# Minibinder mutations against a Rhizobium DUF1476 protein

The target was a DUF1476 domain-containing protein from Rhizobium.

Target sequence: MTSLDDRRRALEDKYILDLERSRKVRARRNRLLAEWVAAAIGRNDLEAYVDEVVATALASPEDQDLLRKIVVDFNAAGQAADEAFIREKMHDLMYTAAEAMEGEAATPS

Starting minibinder: MTVEERLREAIAEFEGDEEELARIERLLLEYLRQNPGPEAERAVKRFTYELHMRGEIPFEVERAILRRVLEEAARERAAQ

Structure prediction before any mutation:
Amino acid sequence: MTSLDDRRRALEDKYILDLERSRKVRARRNRLLAEWVAAAIGRNDLEAYVDEVVATALASPEDQDLLRKIVVDFNAAGQAADEAFIREKMHDLMYTAAEAMEGEAATPS
Amino acid sequence: MTVEERLREAIAEFEGDEEELARIERLLLEYLRQNPGPEAERAVKRFTYELHMRGEIPFEVERAILRRVLEEAARERAAQ
Repeated sequence: MTSLDDRRRALEDKYILDLERSRKVRARRNRLLAEWVAAAIGRNDLEAYVDEVVATALASPEDQDLLRKIVVDFNAAGQAADEAFIREKMHDLMYTAAEAMEGEAATPS
Repeated sequence: MTVEERLREAIAEFEGDEEELARIERLLLEYLRQNPGPEAERAVKRFTYELHMRGEIPFEVERAILRRVLEEAARERAAQ
């Protein structure tokens, strides 16, 4: 059955979703996430860590694989990983990314 | 039933119908009308997050609902 796909399509039409913008928001979120994690676990090679995060996100569009990577990276750094907190942080960073992109669109350059 | 109780029931019973979503949006706005202030705005954000998690609506839909409801409530307060 494709009723879930039909519902998703109807929601996308109702809210006039811009898929390109959605991809850009998520890409920005992933960089913000990499910055936060790198700082938390002491990675001084930020751009390399960003590449790891991006590679994980490209391999699987679901946040679950990204969350699993972050938990592994915290543990590898000898730090406790609070999975619920990390999940909430990932969601909060979606809002941060979306707001930042709106500010950039409104700001003269 | 209070608006909050109706909201919780509507979110718990949400099966993805557009009419259900429209009803939830109206209830969120009514909640803000009855409960002005930052505490109510935080509660509305939690309700929309709960809808996102339980109803599997996309983040973009969640954010659109939250923005629409908060902006309308703010417009109504400014008009008084």

All structures and binding effects described here were predicted by a model, not measured in a laboratory.

## Round 1: H52E+M53Y

Both mutations lay in binder helix 3, where His52 only grazed target His91 and Met53 had no steady partner. Predicted binding was greatly improved, and this variant became the baseline, the design on which further mutations were made.

The binder shifted. Its Glu52 formed a salt bridge with target Arg26 despite lying near the acidic Asp63, and its Tyr53 rested against target Asp63, Gln64 and Arg87. Binder Tyr49 and Glu50 also reached Arg87, and Lys45 reached His91. Charge pairing and a broad aromatic surface probably anchored the helix, though neither mutation was tested alone.

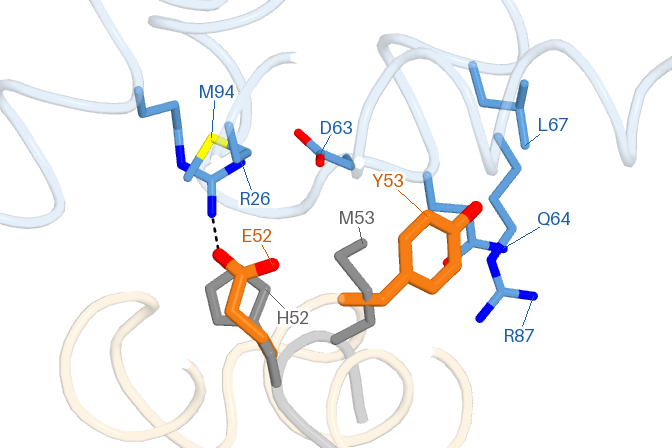
H52E+M53Y near target Arg26, Asp63, Gln64 and Arg87, with the old binder overlaid on the new pose, old side chains gray, new ones orange and target residues blue. Here and below, any dashes link polar atoms that lie close in one sampled model; the text follows the consensus of the predictions, so the two can differ.

## Round 2: Y49R

Binder Tyr49, in helix 3, lay against target Arg87 and His91. With arginine there, the design underperformed in silico and was dropped. Arg49 kept only the His91 contact, and the helix lost its salt bridges to target Arg26, Arg87 and Glu88. A positive charge beside Arg87 may have unsettled this patch.

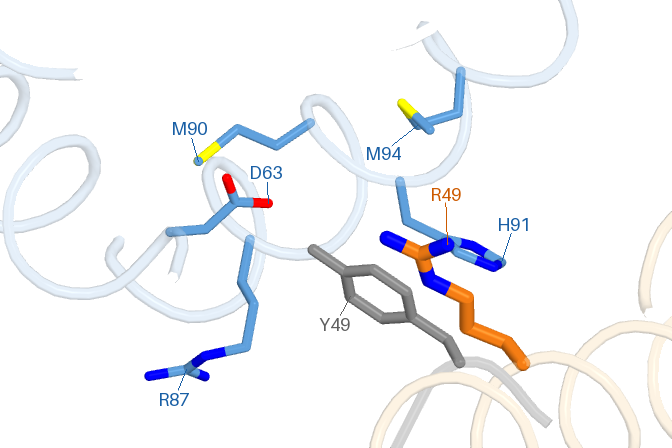
Y49R beside target Asp63, Arg87 and His91.

## Round 3: K45L+Y49F

In helix 3, binder Lys45 touched target His91 and Tyr95 and paired with Asp92, while Tyr49 met target Arg87 and His91. The double mutation was computed to be strongly unfavorable, so the baseline stood. The model could not place the binder reliably. Leucine cannot form a salt bridge, which is a plausible cause, but the tyrosine hydroxyl was removed at the same time.

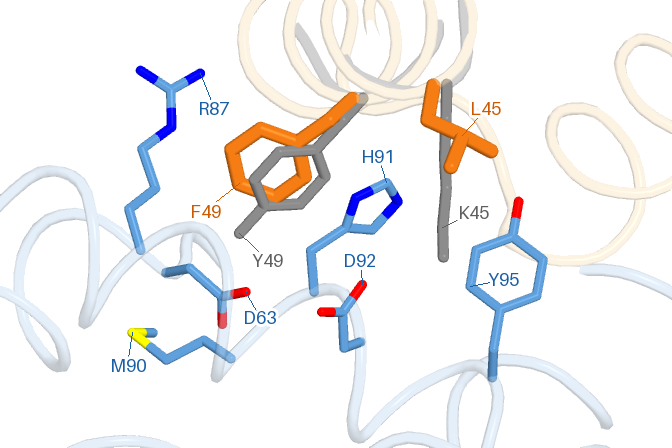
K45L+Y49F overlaid on the baseline pose, near target Arg87, His91, Asp92 and Tyr95.

## Round 4: G16L+P58V

These mutations fell in binder loops. Gly16 had no steady contact, whereas Pro58 nestled against target Tyr15, Asp18 and Leu19. The variant was predicted to bind much worse and was set aside. Leu16 found no partner, Val58 lost Tyr15, and the binder shifted, with its Val61 also leaving Tyr15. Proline's rigidity may have positioned helix 4, although losing the flexible glycine could also have mattered.

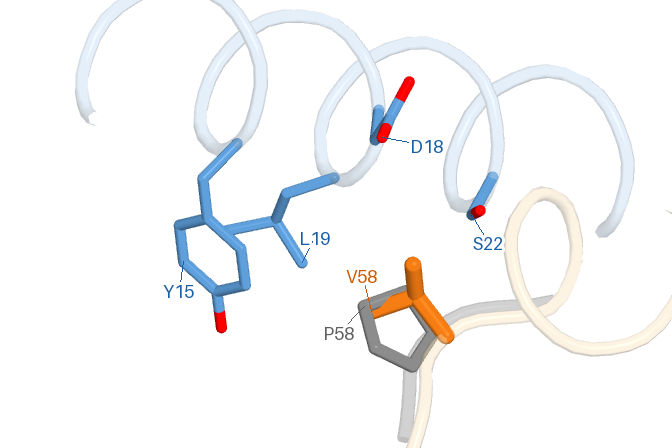
P58V with target Tyr15, Asp18, Leu19 and Ser22.

## Round 5: R54L

Leucine replaced binder Arg54, a helix 3 residue that only brushed target Glu62. Predicted binding was reduced, and arginine stayed. Leu54 made no lasting contact, and binder Arg46 lost its salt bridge to target Glu88. These small changes did not clearly explain the result.

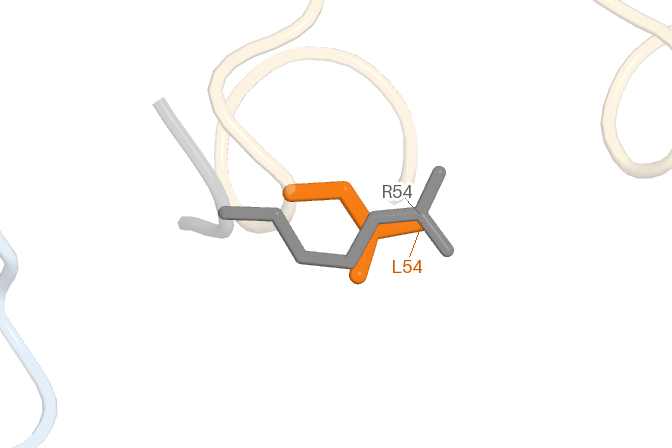
R54L, with no target residue close enough to be drawn.

## Round 6: F59A+L66V

In helix 4, binder Phe59 lay against target Val25, Met94 and Tyr95 and made a backbone hydrogen bond with Ser22. Binder Leu66 also touched Tyr95. Shrinking both was predicted to be severely damaging, and neither change was kept. Ala59 merely skimmed Met94, as Val66 did Tyr95. The binder moved, gaining contacts with target Tyr15 and Leu67 but losing the bridge to Asp92. Lost hydrophobic burial was the likely cost.

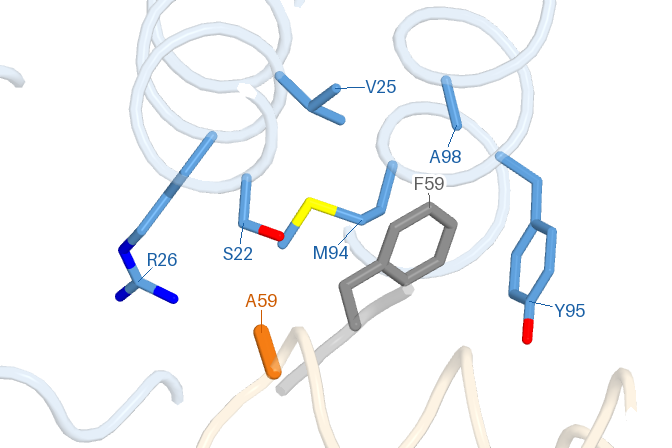
F59A among target Ser22, Val25, Met94 and Tyr95.

## Round 7: V61D+E62D

Binder Val61, in helix 4, contacted target Tyr15 and Asp18, and its neighbor Glu62 hydrogen-bonded to target His91 and Tyr95. The double aspartate variant underperformed badly in silico and was discarded. No dependable binding mode emerged. Asp61 may have repelled Asp18, and Asp62 may have been too short to keep the hydrogen bonds.

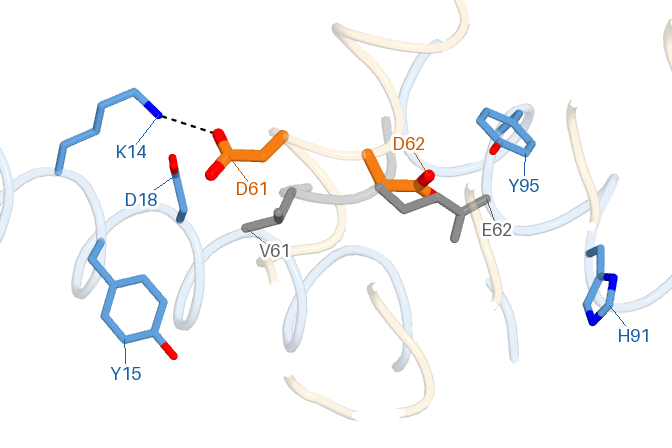
V61D+E62D near target Tyr15, Asp18, His91 and Tyr95.

## Round 8: E18D+R63I

Binder Glu18, in helix 2, formed a salt bridge with target Lys14. Binder Arg63, in helix 4, ran along target Tyr95 and Ala98 to pair with Glu102. Predicted binding was sharply reduced, leaving the baseline in place. The binder's position became uncertain. Isoleucine could not pair with Glu102 and aspartate offered less reach toward Lys14, so either mutation could have contributed.

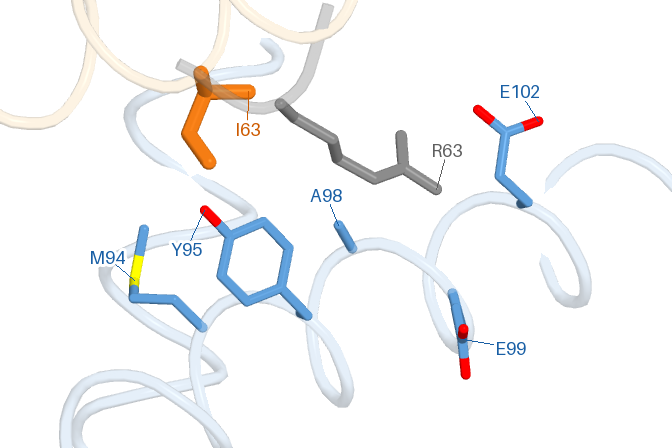
R63I with target Tyr95, Ala98 and Glu102.

## Round 9: Y49K

Lysine took the place of binder Tyr49, which leaned on target Arg87 and His91. The mutation was computed to be highly unfavorable and was not retained. Lys49 touched only His91, the salt bridges to target Arg26 and Arg87 disappeared, and binder Tyr53 left target Asp63. The resemblance to Y49R suggested that positive charge suited this position poorly.

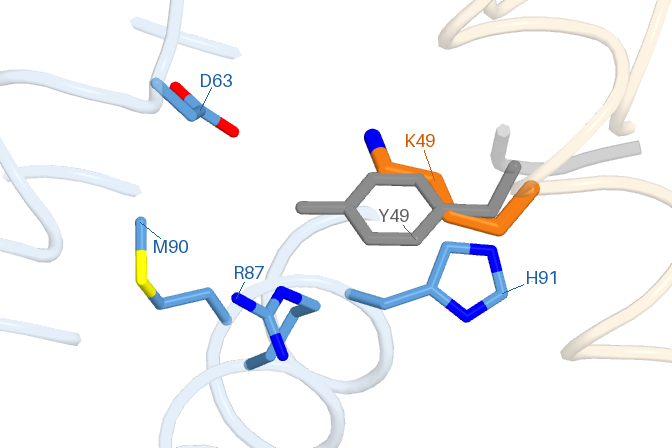
Y49K beside target Asp63, Arg87, Met90 and His91.

## Round 10: I57E

Binder Ile57, in the loop before helix 4, had no steady contact with the target. Glutamate there was predicted to be very damaging, so isoleucine remained. The complex could not be modelled with confidence, and direct contacts offered no explanation. Isoleucine may have supported the binder's own fold in a way a charged residue could not.

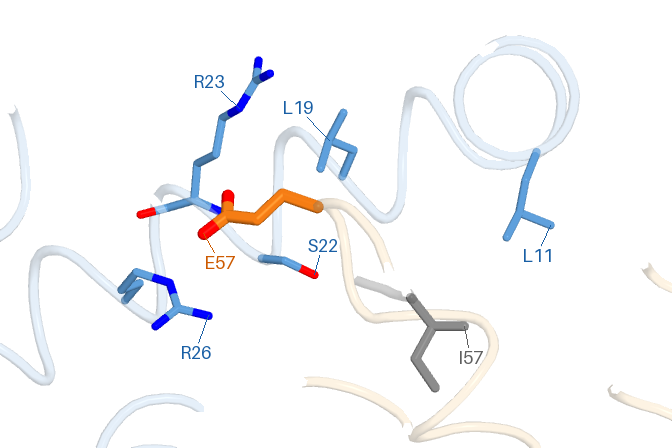
I57E overlaid on the baseline pose, near target Leu19, Ser22, Arg23 and Arg26.

## Round 11: G16D+E60D

Binder loop residue Gly16 had no regular partner, while Glu60 in helix 4 touched target Asp18, Arg21 and Ser22. With aspartate at both, the design was predicted to bind far worse and was dropped.

Asp16 stayed out of contact. Asp60 kept a backbone hydrogen bond with Ser22 and gained a salt bridge to Arg21, but its charge sat close to target Asp18, which binder Val61 no longer touched. That repulsion, or an altered loop at position 16, may have outweighed the new bridge.

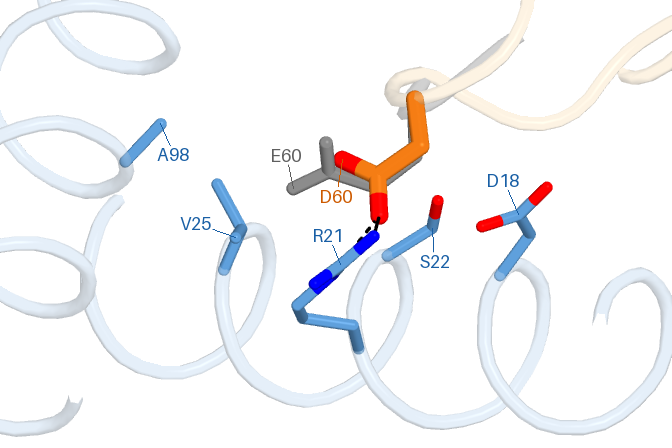
E60D with target Asp18, Arg21 and Ser22.

## Round 12: A64R

Binder Ala64, in helix 4, made no steady contact in the baseline. Arginine was predicted to be advantageous, and the mutation was carried forward. Arg64 formed a salt bridge with target Asp18, although binder Arg46 lost its bridge to target Glu88. The long, positive side chain probably helped by reaching an acid that alanine could not.

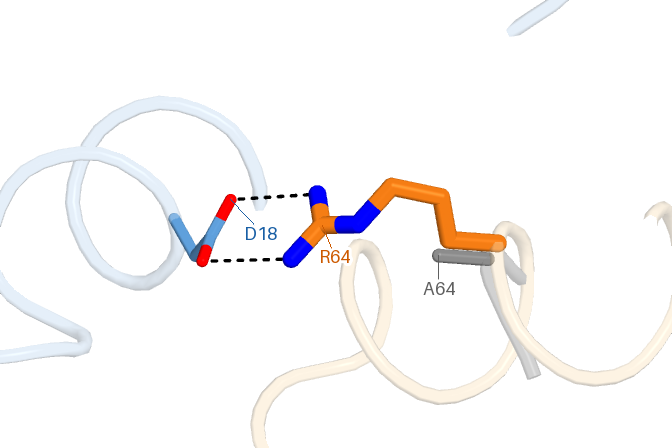
A64R with target Asp18.

## Round 13: Y49F+F59I

Binder Tyr49 adjoined target Arg87 and His91, and binder Phe59 now sat among target Val25, Met94, Tyr95 and Ala98. In silico, the double mutant underperformed the new baseline by a wide margin and was set aside. It had no reliable placement. Branched isoleucine may have fitted the hydrophobic patch less well than a flat ring, but its effect could not be separated from that of Y49F.

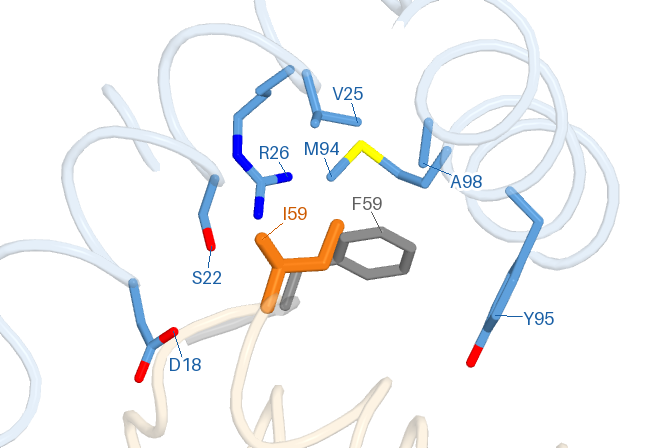
F59I overlaid on the baseline pose, among target Val25, Met94, Tyr95 and Ala98.

## Round 14: I57V+P58M

In the binder loop before helix 4, Ile57 now grazed target Tyr15, and Pro58 met target Tyr15, Asp18 and Leu19. Predicted binding was greatly reduced, and the baseline held. Met58 kept proline's partners, but binder Glu18 lost target Lys14, and binder Arg63 and Arg64 came near the like charges of target Arg21 and Lys14, respectively. A looser loop may have misaligned the surrounding charges, despite a new bridge from binder Glu60 to Arg21.

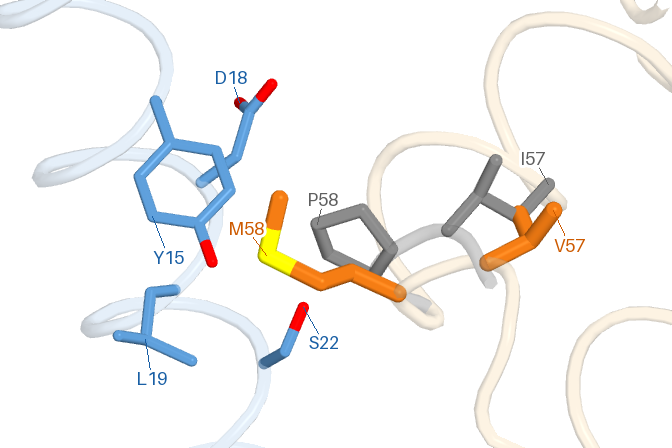
I57V+P58M near target Tyr15, Asp18 and Leu19.

## Round 15: Y53H

Binder Tyr53, introduced in round 1, covered target Asp63, Gln64 and Arg87. Histidine was computed to be unfavorable, so tyrosine was kept. His53 held no steady contact, binder Glu50 lost its bridge to Arg87, and binder Glu62 no longer lay against target His91. The smaller ring probably could not span this surface.

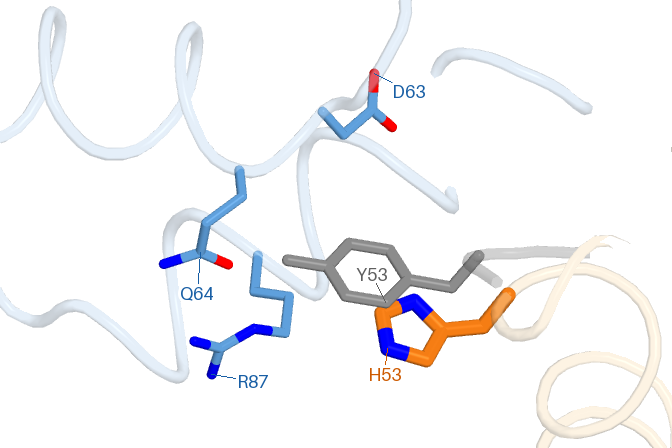
Y53H with target Asp63, Gln64 and Arg87.

## Round 16: E62Y

Tyrosine replaced binder Glu62, the hydrogen-bond partner of target His91 and Tyr95. The variant was predicted to bind much worse and was discarded. Tyr62 made only glancing contact with Tyr95, binder Tyr49 traded target Arg87 for Asp92 and Tyr95, and binder Glu50 also lost Arg87. In keeping with round 7, the site appeared to need a carboxylate with glutamate's reach.

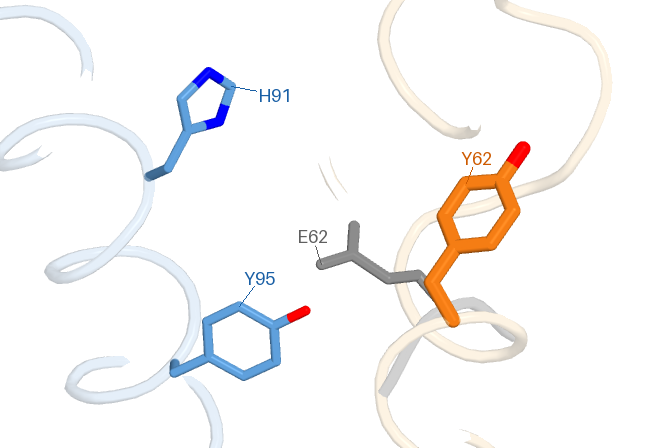
E62Y beside target His91 and Tyr95.

## Round 17: F59E

Binder Phe59, surrounded by target Val25, Met94, Tyr95 and Ala98, was changed alone to glutamate. This was predicted to be severely damaging, and phenylalanine stayed. The model found no convincing arrangement of the two proteins. Burying a charge among nonpolar groups is costly, and all the replacements at this position were consistent with a need for a large hydrophobic ring.

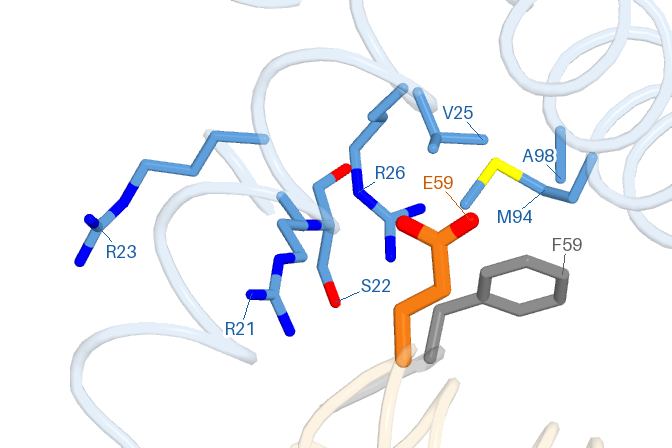
F59E overlaid on the baseline pose, near target Ser22, Val25, Met94 and Ala98.

## Round 18: R63Y

Binder Arg63 stretched across target Tyr95 and Ala98 to its salt bridge with Glu102. Tyrosine was computed to be strongly unfavorable and was not adopted. Tyr63 touched the same residues but offered Glu102 a hydrogen bond in place of a charge pair. The binder shifted and lost its bridges to target Arg87 and Asp92. Positive charge probably mattered here, as round 8 had also suggested.

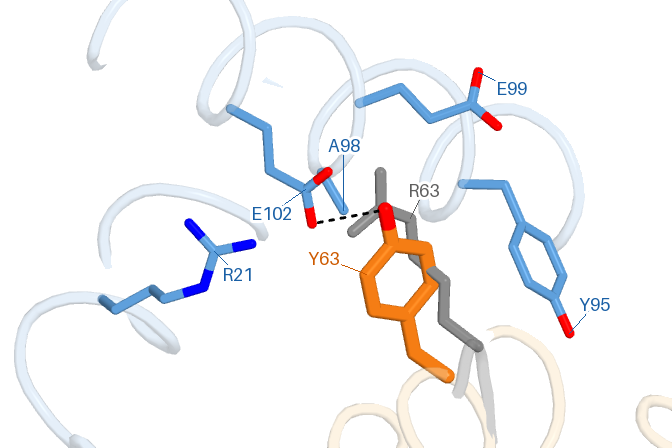
R63Y with target Tyr95, Ala98 and Glu102.

## Round 19: Y49G

Glycine replaced binder Tyr49, removing the ring that lay against target Arg87 and His91. The variant outperformed the baseline in silico and was kept. Gly49 only brushed His91, while binder Arg46 regained its salt bridge with target Glu88. The ring appeared dispensable, and removing it may have let helix 3 settle without the positive charge that arginine or lysine brought.

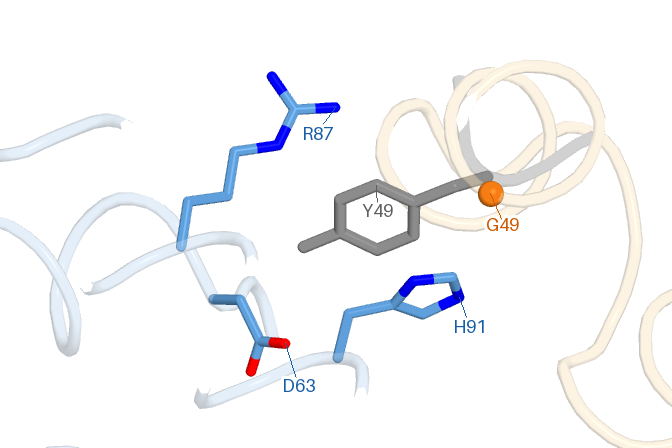
Y49G near target Asp63, Arg87 and His91.

## Final design: Y49G+H52E+M53Y+A64R

The best design combined the mutations of rounds 1, 12 and 19. It was predicted to bind far better than the starting minibinder, with a confidently modelled interface.

Final sequence: MTVEERLREAIAEFEGDEEELARIERLLLEYLRQNPGPEAERAVKRFTGELEYRGEIPFEVERRILRRVLEEAARERAAQ

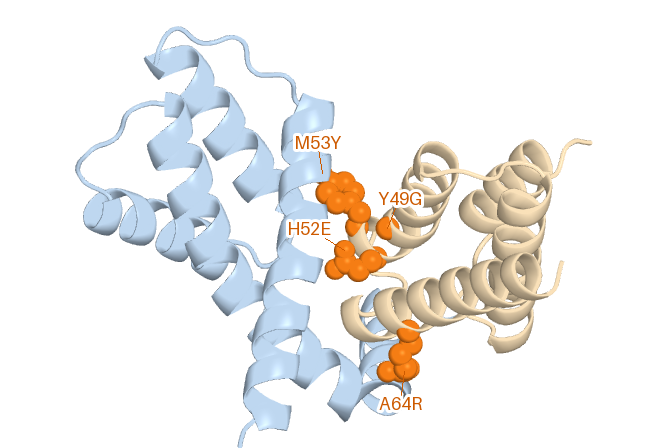
The final complex, with the target pale blue, the binder pale orange and the side chains changed by Y49G+H52E+M53Y+A64R as orange spheres.

## What this target wants from a binder

The predictions favored an interface centered on binder helix 4 and the loop before it. That meant an aromatic ring at 59 against target Val25, Met94 and Tyr95, glutamate at 62 for target His91 and Tyr95, and arginines at 63 and 64 for target Glu102 and Asp18. Binder Glu18, Lys45, Pro58, Glu60, Val61 and Leu66 also looked worth keeping, although each was changed only alongside another residue.

On helix 3, the predictions favored tyrosine at 53 across target Asp63, Gln64 and Arg87, acids at 50 and 52 facing target Arg87 and Arg26, and glycine at 49.

They disfavored positive charge at binder position 49, negative charge at 57 or 59, leucine at 54, histidine at 53, and tyrosine in place of the charged residues at 62 or 63. Direct contact alone was an imperfect guide to predicted binding: binder Ile57 and Arg54 hardly met the target yet were better left alone, whereas Tyr49 lay against it and was better replaced by glycine.